# A nanobody against a fungal PPPDE domain

The target was a PPPDE domain-containing protein from Eurotiomycetidae, possibly one domain of a longer chain. The site comprised a loop bearing exposed rings, an acidic helix beside it and the C-terminal tail.

Target sequence: MPPTVKLHVAIYRSGVYKHWSLFVEGATDSEKIILHAVGYSTRYRFEMQNSNARQSKSLVELVYLCDVPAFKVEAIKDTAKNAVIHNEFAGYNCQDYVLELLDDLEAEGIIDRGDATYAANKASVKGKQEGLA

Starting nanobody: EVQLVESGGGLVQPGGSLRLSCAASGYTFSDFVTGWYRQAPGKGREFVAAIFSTGSTRYADSVKGRFTISRDNSKNTVYLQMNSLRAEDTAVYYCAARHARYSDKLYWGQGTQVTVSS

In silico complex, binder last:
Amino acid sequence: MPPTVKLHVAIYRSGVYKHWSLFVEGATDSEKIILHAVGYSTRYRFEMQNSNARQSKSLVELVYLCDVPAFKVEAIKDTAKNAVIHNEFAGYNCQDYVLELLDDLEAEGIIDRGDATYAANKASVKGKQEGLA
Amino acid sequence: EVQLVESGGGLVQPGGSLRLSCAASGYTFSDFVTGWYRQAPGKGREFVAAIFSTGSTRYADSVKGRFTISRDNSKNTVYLQMNSLRAEDTAVYYCAARHARYSDKLYWGQGTQVTVSS
């Protein structure tokens, strides 16, 4: 059976709003990857780090999403790197990046958007989004 | 062809409310970010609010808590509910849209005037 990795949304204490990342959790430290947009309004950029979100001192919450086959990790990285960052809209932030990345991964068939457990977990993440009003 | 047509502007007293509409054609909201910009006389064009393809909403700090952006996919229309209007909200309001997944140009409507005056 092909090995899998776990996908989570990692939520960190930060300035006014919490910072979000997509955490790709493989079995070993070299298989633990953080994908996120870093910066501030109109100045966000993509970053990828080999890092274990569970060990971050600023971690507030880790929300499990789903398992994906380990062989798709390179496609996940590519999708995250190529995801559009909307610096043209002031107010766009790292939380938007993560939610749009999840939609991109669904569209690529990497995540099964029809899976009921994933859908519930994504809805829980979306309920934590800040700055909407 | 993407087309955006704004309506709902007008003259209102300070503290009043207006609802702007942006009727869109040539795209579906699930593929685009749609939002509002405004331009006061003698000033640059300023971001006001956006609704993303995910349904998420974002606001400029100057309008947070007073303005609400929403969409009705069945009517292909985006709304901007403007409450507690102030003189500094006086501007031409433009609907704008951009593809959510591909780098593309920003599409603009023709604008609708909002005037907040006693």
């Amino acid at each position: 059976m092909p090995p899998t990795v776990k996908l989570h949304v990692a939520i960190y204490r930060s300035g006014v709003y919490k910072h979000w990342s997509l955490f790709v959790e493989g079995a070993t430290d070299s298989e633990k990857i953080i994908l996120h947009a870093v910066g501030y309004s109109t100045r966000y950029r993509f970053e990828m780090q080999n890092s274990n979100a569970r060990q971050s001192k600023s971690l507030v919450e880790l929300v499990y999403l789903c398992d994906v086959p380990a062989f798709k990790v390179e496609a996940i990285k590519d999708t995250a790197k190529n995801a559009v960052i909307h610096n043209e809209f002031a107010g766009y932030n790292c939380q938007d990046y993560v939610l749009e990345l999840l939609d991109d991964l669904e569209a690529e068939g990497i995540i099964d958007r029809g899976d009921a457990t994933y859908a519930a977990n994504k809805a829980s993440v979306k309920g934590k989004q800040e700055g909407l009003a | 062809e993407v087309q955006l047509v704004e309506s709902g502007g007008g003259l209102v007293q300070p503290g009043g409310s207006l609802r702007l509409s942006c009727a869109a054609s040539g795209y579906t909201f699930s593929d685009f970010v749609t939002g509002w910009y405004r331009q006061a006389p003698g000033k640059g064009r300023e971001f006001v609010a956006a609704i993303f393809s995910t349904g998420s909403t974002r606001y400029a700090d100057s309008v947070k808590g007073r303005f609400t952006i929403s969409r009705d996919n069945s009517k292909n229309t985006v709304y901007l509910q403007m409450n507690s209007l102030r003189a500094e909200d006086t501007a031409v309001y433009y609907c704008a849209a951009r593809h959510a997944r591909y780098s593309d140009k920003l599409y603009w409507g023709q604008g609708t005037q909002v005037t907040v005056s006693s």

All structures and changes in binding came from computation, not experiment. Numbering runs sequentially along each chain rather than by an antibody scheme, and every swap was in the binder.

## CDR2 and the surface around target Asp96

Trial 1 applied F52D/R58W/L106M to the starting design. In CDR2, Phe52 had rested on target His86, Phe89 and Tyr92, while Arg58 formed a salt bridge with target Asp96 and hydrogen bonds to Asn93 and the Glu130 backbone. CDR3's Leu106 grazed target Phe89. The set was predicted to diminish binding sharply, and no reliable pose emerged. Putting a carboxylate among rings and removing Asp96's charge partner were both plausible costs.

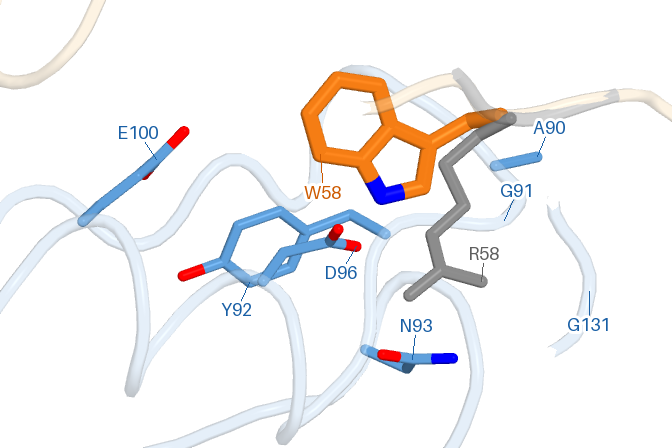
R58W, overlaid on the earlier pose near target Gly91, Asn93 and Asp96, with the old side chain gray, the new one orange and target residues blue. Only one of the repeated predictions is pictured each time, with dashes for its possible hydrogen bonds; a bond that most other predictions lack is treated as absent in the text.

Trial 2, F52L/R58K/Y102T, revisited both CDR2 positions and replaced CDR3's Tyr102, which brushed target Val84. Predicted binding was essentially unchanged, and the start remained the current lead. Leu52 lay against target Phe89, Tyr92 and Asp96, and Lys58 kept the salt bridge, though framework Tyr37 lost its hold on target Glu88 and Phe89. Preserving hydrophobicity and charge probably made the set tolerable.

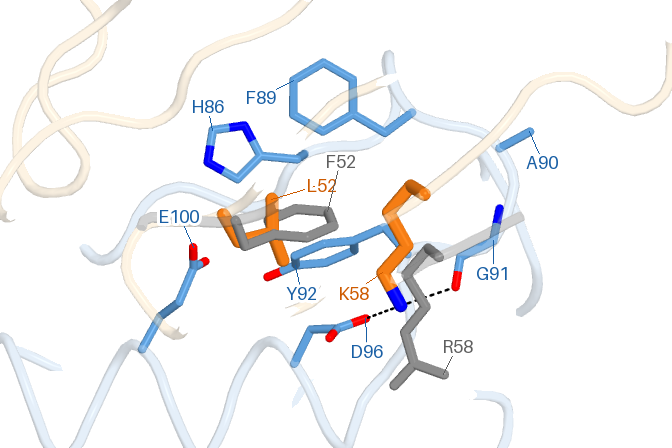
R58K and F52L beside target Phe89, Gly91, Tyr92 and Asp96.

Trial 3 made one swap, S56N, at a CDR2 serine hydrogen-bonded to target Gln129. A steep fall in binding was predicted, with no dependable pose. Asparagine can also form hydrogen bonds, so its extra bulk or different geometry may have been the difficulty.

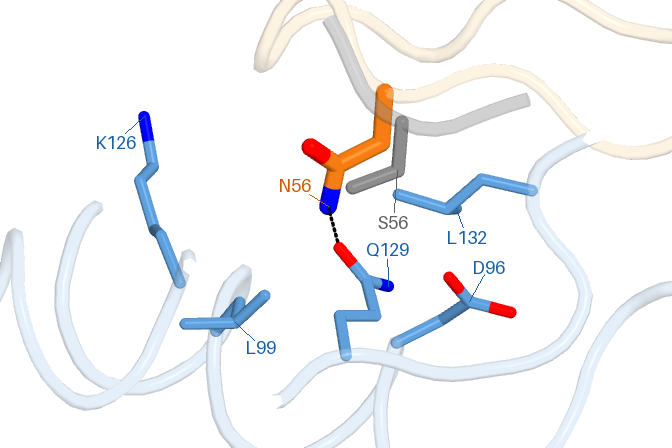
S56N near target Asp96, Gln129 and Leu132.

Trial 4, F52S/T54P/R58H, altered Phe52 and Arg58 along with Thr54, which lay against target Leu99 and Glu100 and hydrogen-bonded through its backbone to Lys126. It was predicted to diminish binding greatly, and the complex could not be modelled with confidence. Serine offers little hydrophobic surface, proline constrains the backbone and histidine is mostly uncharged, so any could have contributed.

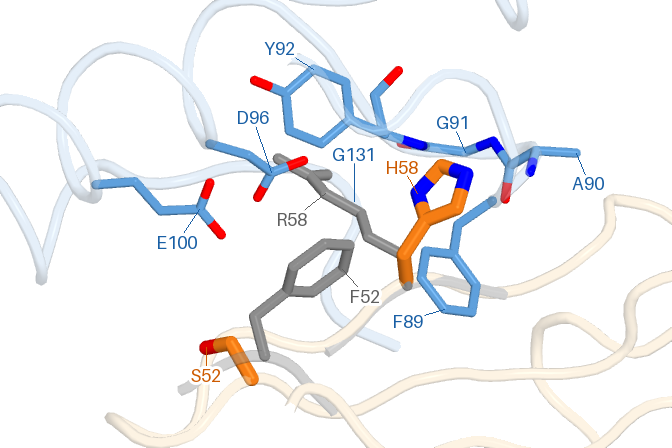
R58H and F52S, overlaid on the earlier pose near target Phe89, Tyr92 and Asp96.

Trial 5, R58K/S103K, replaced the arginine paired with target Asp96 and a CDR3 serine that skimmed target Val84. The pair was predicted to boost binding and became the current lead. Lys58 retained the salt bridge and hydrogen-bonded to the target's Gly91 backbone, while Lys103 only brushed Asn82 and Val84. Lysine may have suited that niche, but R58K had also appeared in the neutral trial 2, so the credit could not be assigned.

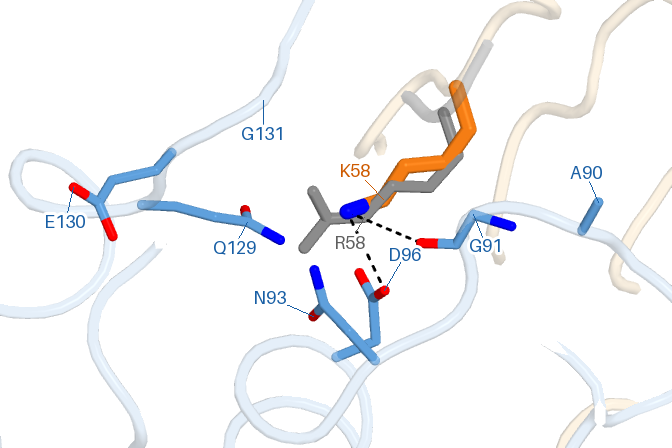
R58K among target Gly91, Asn93 and Asp96.

Trial 6 tried F52N/S56T/K103N. In the current lead, Phe52 touched target His86 and Tyr92, Ser56 bonded to Gln129, and Lys103 made only its glancing contacts. Predicted binding dropped heavily, without a trustworthy pose. A polar residue at 52 and a branched one at 56 were both suspects.

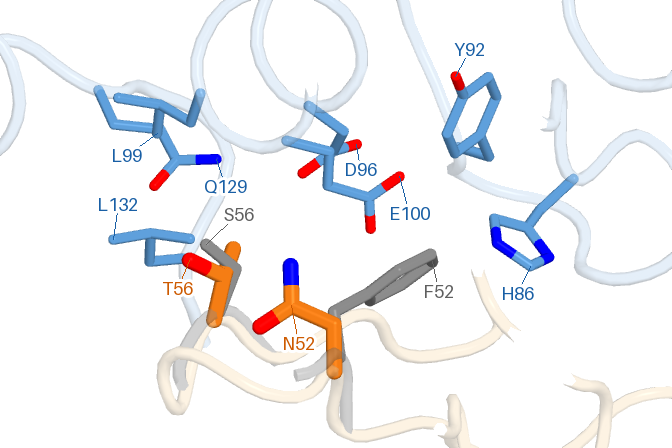
F52N and S56T, overlaid on the earlier pose near target His86, Tyr92 and Gln129.

Trial 7, T54Y/Y102D/L106A, changed the binder's contacts with target Leu99 and Glu100 (Thr54), Val84 (Tyr102, faintly) and Glu88 (Leu106). It was predicted to diminish binding severely and gave no reliable pose. Tyrosine may have crowded the helix, aspartate added charge near an acidic surface, and alanine offered less to pack with.

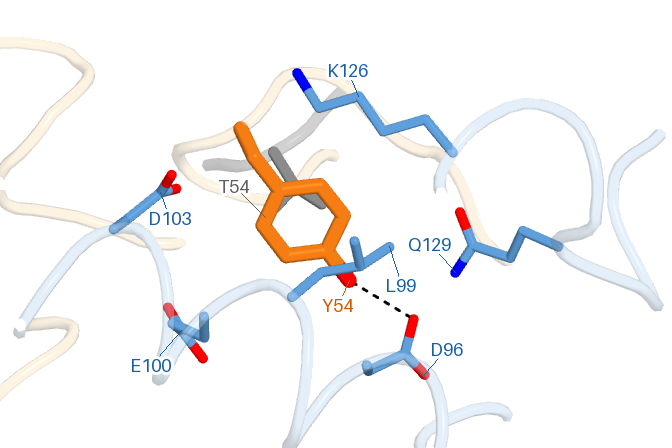
T54Y beside target Leu99, Glu100 and Asp103.

Trial 8, T54S/S56A/Y102H, trimmed the CDR2 residues touching target Leu99, Glu100 and Gln129, and replaced the tyrosine near target Val84. The prediction was for diminished binding. Ser54 barely reached the helix, Ala56 could not form the serine's hydrogen bond, and His102 stayed peripheral. Looser CDR2 contact was a possible cause, though no swap was isolated.

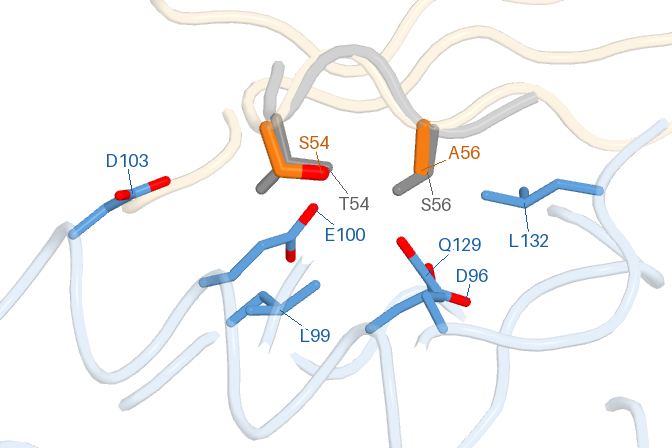
T54S and S56A near target Leu99, Glu100 and Gln129.

## The target's His86–Phe89 patch and its tail

Trial 9, V33I, enlarged a CDR1 valine nestled against target His86 and Phe89. This was predicted to diminish binding. Ile33 touched the same residues, so the contacts did not explain the loss.

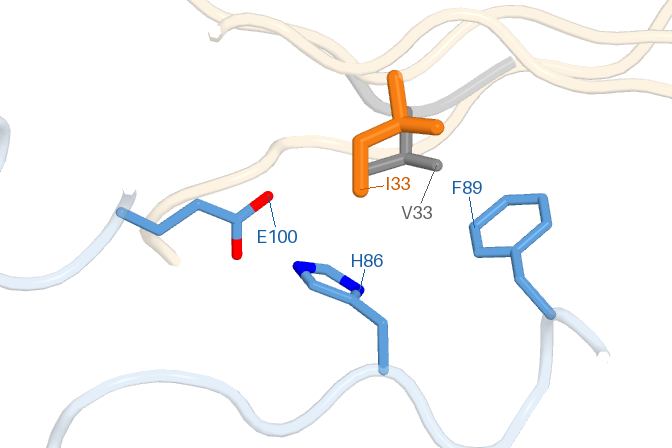
V33I against target His86 and Phe89.

Trial 10, Y59V, replaced a CDR2 tyrosine resting on the target's last residue, Ala133. A large boost in binding was predicted, making this the current lead. Val59 kept that contact, binder Thr57 gained a backbone-to-backbone hydrogen bond with Ala133, and Lys58 now met target Leu132. The smaller, β-branched side chain probably let the tail settle along the binder's strand.

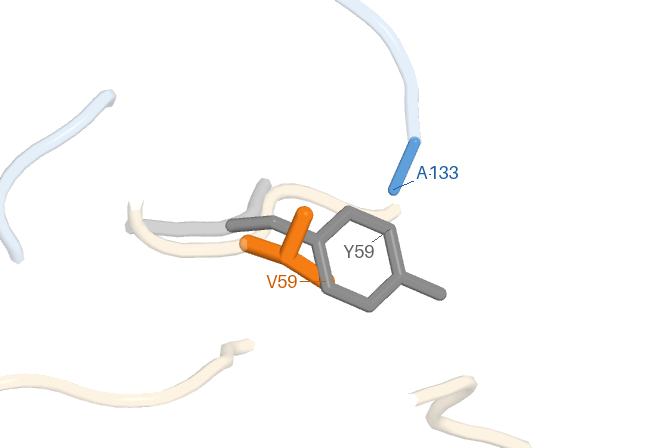
Y59V next to target Ala133.

Trial 11 combined V33I/T34V/S56V/Y102T. Val33 had sat on target His86 and Phe89 and Ser56 had bonded to Gln129, while Thr34 and Tyr102 skimmed target Phe89 and Val84, respectively. Binding was predicted to diminish markedly. Binder Ala100 gained a backbone hydrogen bond to target His86, but framework Phe47 and CDR2's Ala50 came off Phe89, and Thr54 off Leu99. Val56 made only faint contacts. The swaps may together have unseated the binder from Phe89.

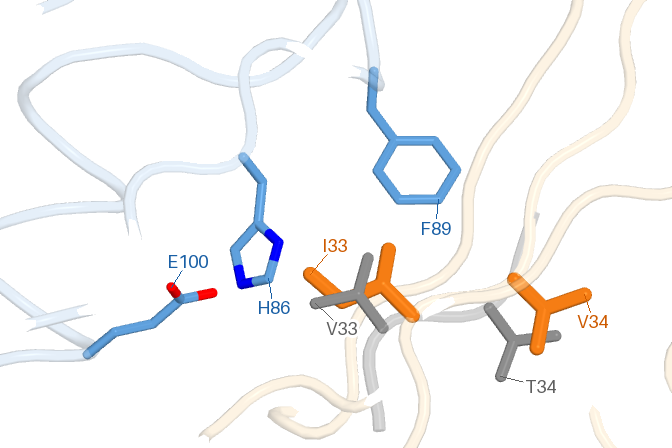
V33I and T34V near target His86 and Phe89.

Trial 12, V33I/T34V/F52L/K103G, repeated those CDR1 swaps and replaced Phe52, then on target Tyr92, and Lys103, loosely near Asn82 and Val84. It too was predicted to diminish binding greatly. Leu52 touched target Asp96 instead of Tyr92, and Lys58 lost Leu132, although Ala100 again bonded to His86. Since the neutral trial 2 had included F52L, the shared CDR1 pair was at least as suspect.

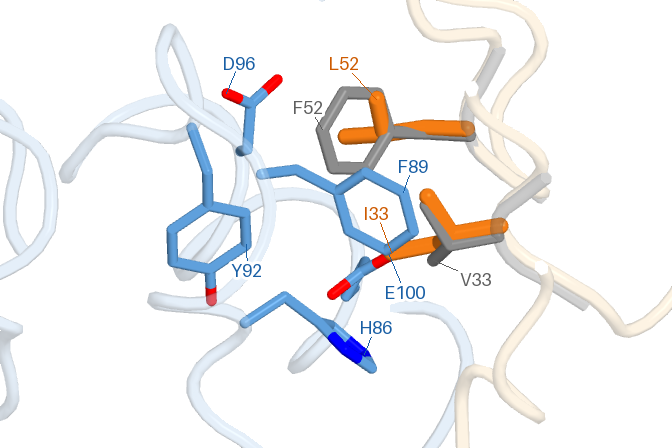
V33I and F52L near target His86, Phe89, Tyr92 and Asp96.

## CDR3 and the neighbouring loops

Trial 13 introduced F29L/V33I/R98K/R101Y. CDR1's Phe29 had no lasting target contact, and Val33 lay on target His86 and Phe89. In CDR3, Arg98 touched target His86 and formed a salt bridge with Glu88, while Arg101 leaned on target Asp104. The combination was predicted to boost binding and became the current lead.

Lys98 kept the bridge, hydrogen-bonded to target His86 and reached Phe89. Tyr101 lay along target Glu100 and hydrogen-bonded to Asp103. Binder Ala100 bonded to His86 and Leu106 gained Phe89, while Thr54 left the helix's Leu99 and Glu100. With Leu29 uninvolved and Ile33 touching what valine had, the CDR3 swaps were the likeliest, though unisolated, source of the gain.

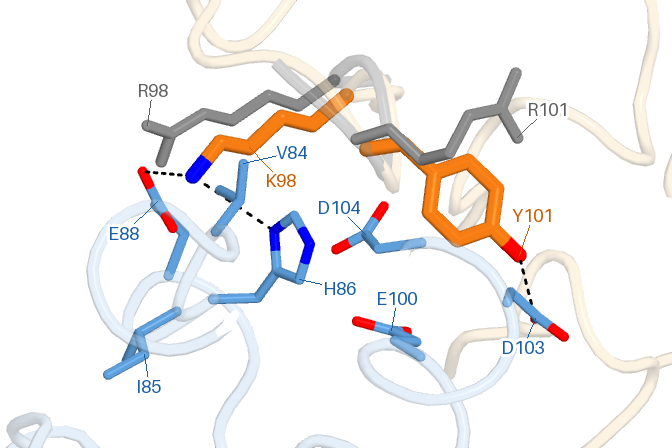
R98K and R101Y beside target His86, Glu88, Glu100 and Asp103.

Trial 14, F52N/S53H/V59I, changed CDR2 residues resting on target Tyr92 and Asp96 (Phe52), grazing Glu100 (Ser53) and touching Ala133 (Val59). Much weaker binding was predicted, and the pose was uncertain. As in earlier sets with a polar residue at 52, lost hydrophobic packing was a reasonable guess.

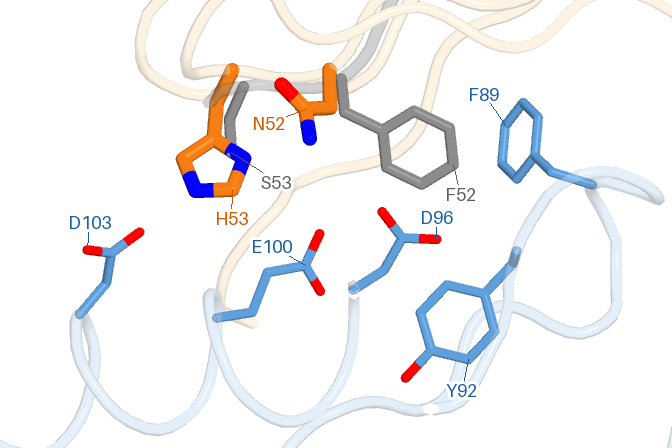
F52N and S53H, overlaid on the earlier pose near target Tyr92, Asp96 and Glu100.

Trial 15, L106Y, replaced the leucine now seated against target Glu88 and Phe89. This swap alone was predicted to diminish binding sharply, leaving no credible pose. A long, rigid ring may not have fitted the space that leucine filled.

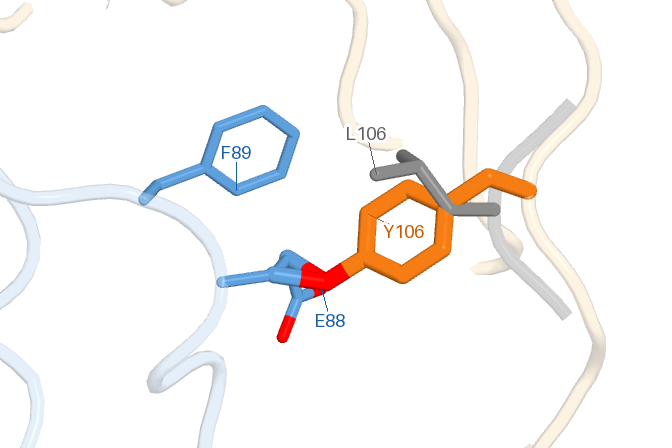
L106Y beside target Glu88 and Phe89.

Trial 16, S56A/Y102I/D104G, removed the serine bonded to target Gln129, the tyrosine brushing Val84 and the binder's own Asp104, which had no persistent contact. It was predicted to boost binding and became the current lead. Ala56 and Ile102 touched the target only lightly, Gly104 made no steady contact, and Thr54 lost its bond to target Lys126. The contacts did not account for the gain; less negative charge near an acidic target, or a freer CDR3, might have.

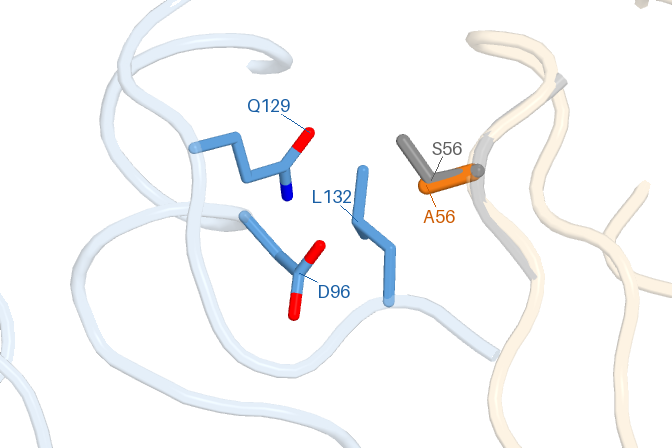
S56A near target Asp96, Gln129 and Leu132.

Trial 17, T57E/G104W, replaced the threonine hydrogen-bonded to target Ala133 and the non-contacting CDR3 glycine. Predicted binding fell steeply, and no pose was convincing. Glutamate may have disturbed the pairing with the tail, or tryptophan may have distorted CDR3.

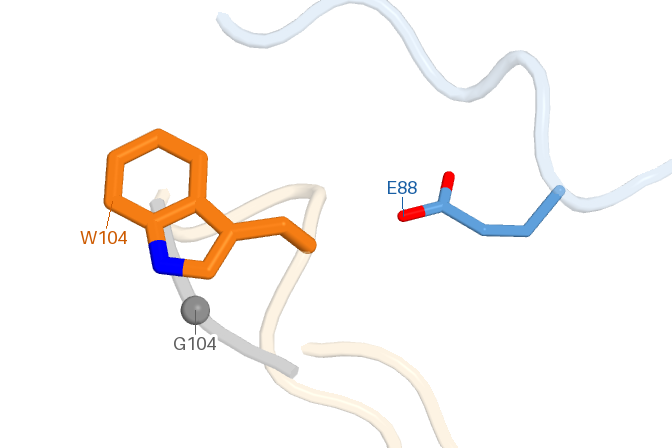
G104W, overlaid on the earlier pose near target Glu88.

Trial 18 made I33L/Y101P/K103S/L106I. Ile33 had touched target His86 and Phe89, Tyr101 the helix's Glu100 and Asp103, Lys103 the loop's Val84, and Leu106 its Glu88 and Phe89. The set was predicted to diminish binding greatly, again without a reliable pose. Losing the tyrosine's ring and hydroxyl while reshaping two residues around Phe89 probably disrupted too much.

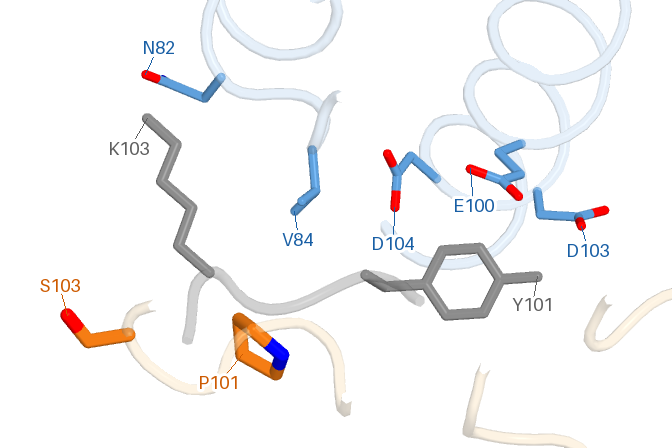
Y101P and K103S, overlaid on the earlier pose near target Val84, Glu100 and Asp103.

## The whole interface

The best design came from trial 16 and carried F29L/V33I/S56A/R58K/Y59V/R98K/R101Y/Y102I/S103K/D104G. It was predicted to bind far better than the start, with a confidently modelled interface.

Final nanobody: EVQLVESGGGLVQPGGSLRLSCAASGYTLSDFITGWYRQAPGKGREFVAAIFSTGATKVADSVKGRFTISRDNSKNTVYLQMNSLRAEDTAVYYCAAKHAYIKGKLYWGQGTQVTVSS

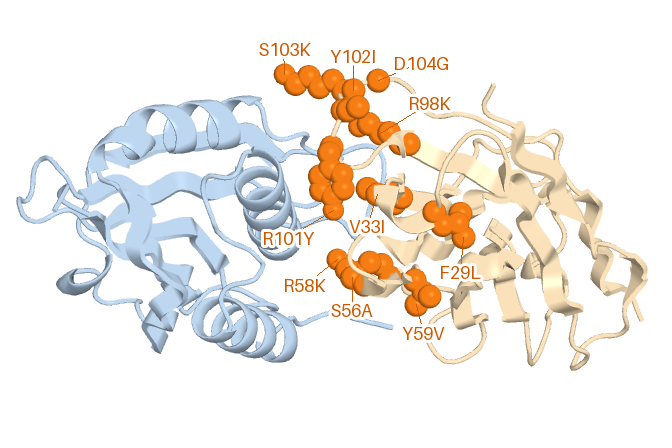
The final complex, with the target pale blue, the binder pale orange and side chains that differ from the start as orange spheres.

The predictions favored a hydrophobic cradle for target Phe89, built from binder Ile33, Phe47, Ala50 and Leu106, with Phe52 against target Tyr92. Isoleucine at 33 was unfavorable when introduced alone, so it should not be counted as a gain. Lysines at binder 58 and 98 paired with target Asp96 and Glu88 while hydrogen-bonding to Gly91 and His86, and Tyr101 engaged the acidic helix. The clearest single gain was valine at 59, beside the Thr57 backbone pairing with target Ala133.

The predictions argued against anything larger than serine at binder 56 and against tyrosine at 106, where no set replacing leucine fared well. On evidence from combined swaps only, they also disfavored polar residues at 52, loss of the positive charge at 58, new acidic side chains and prolines at 54 or 101.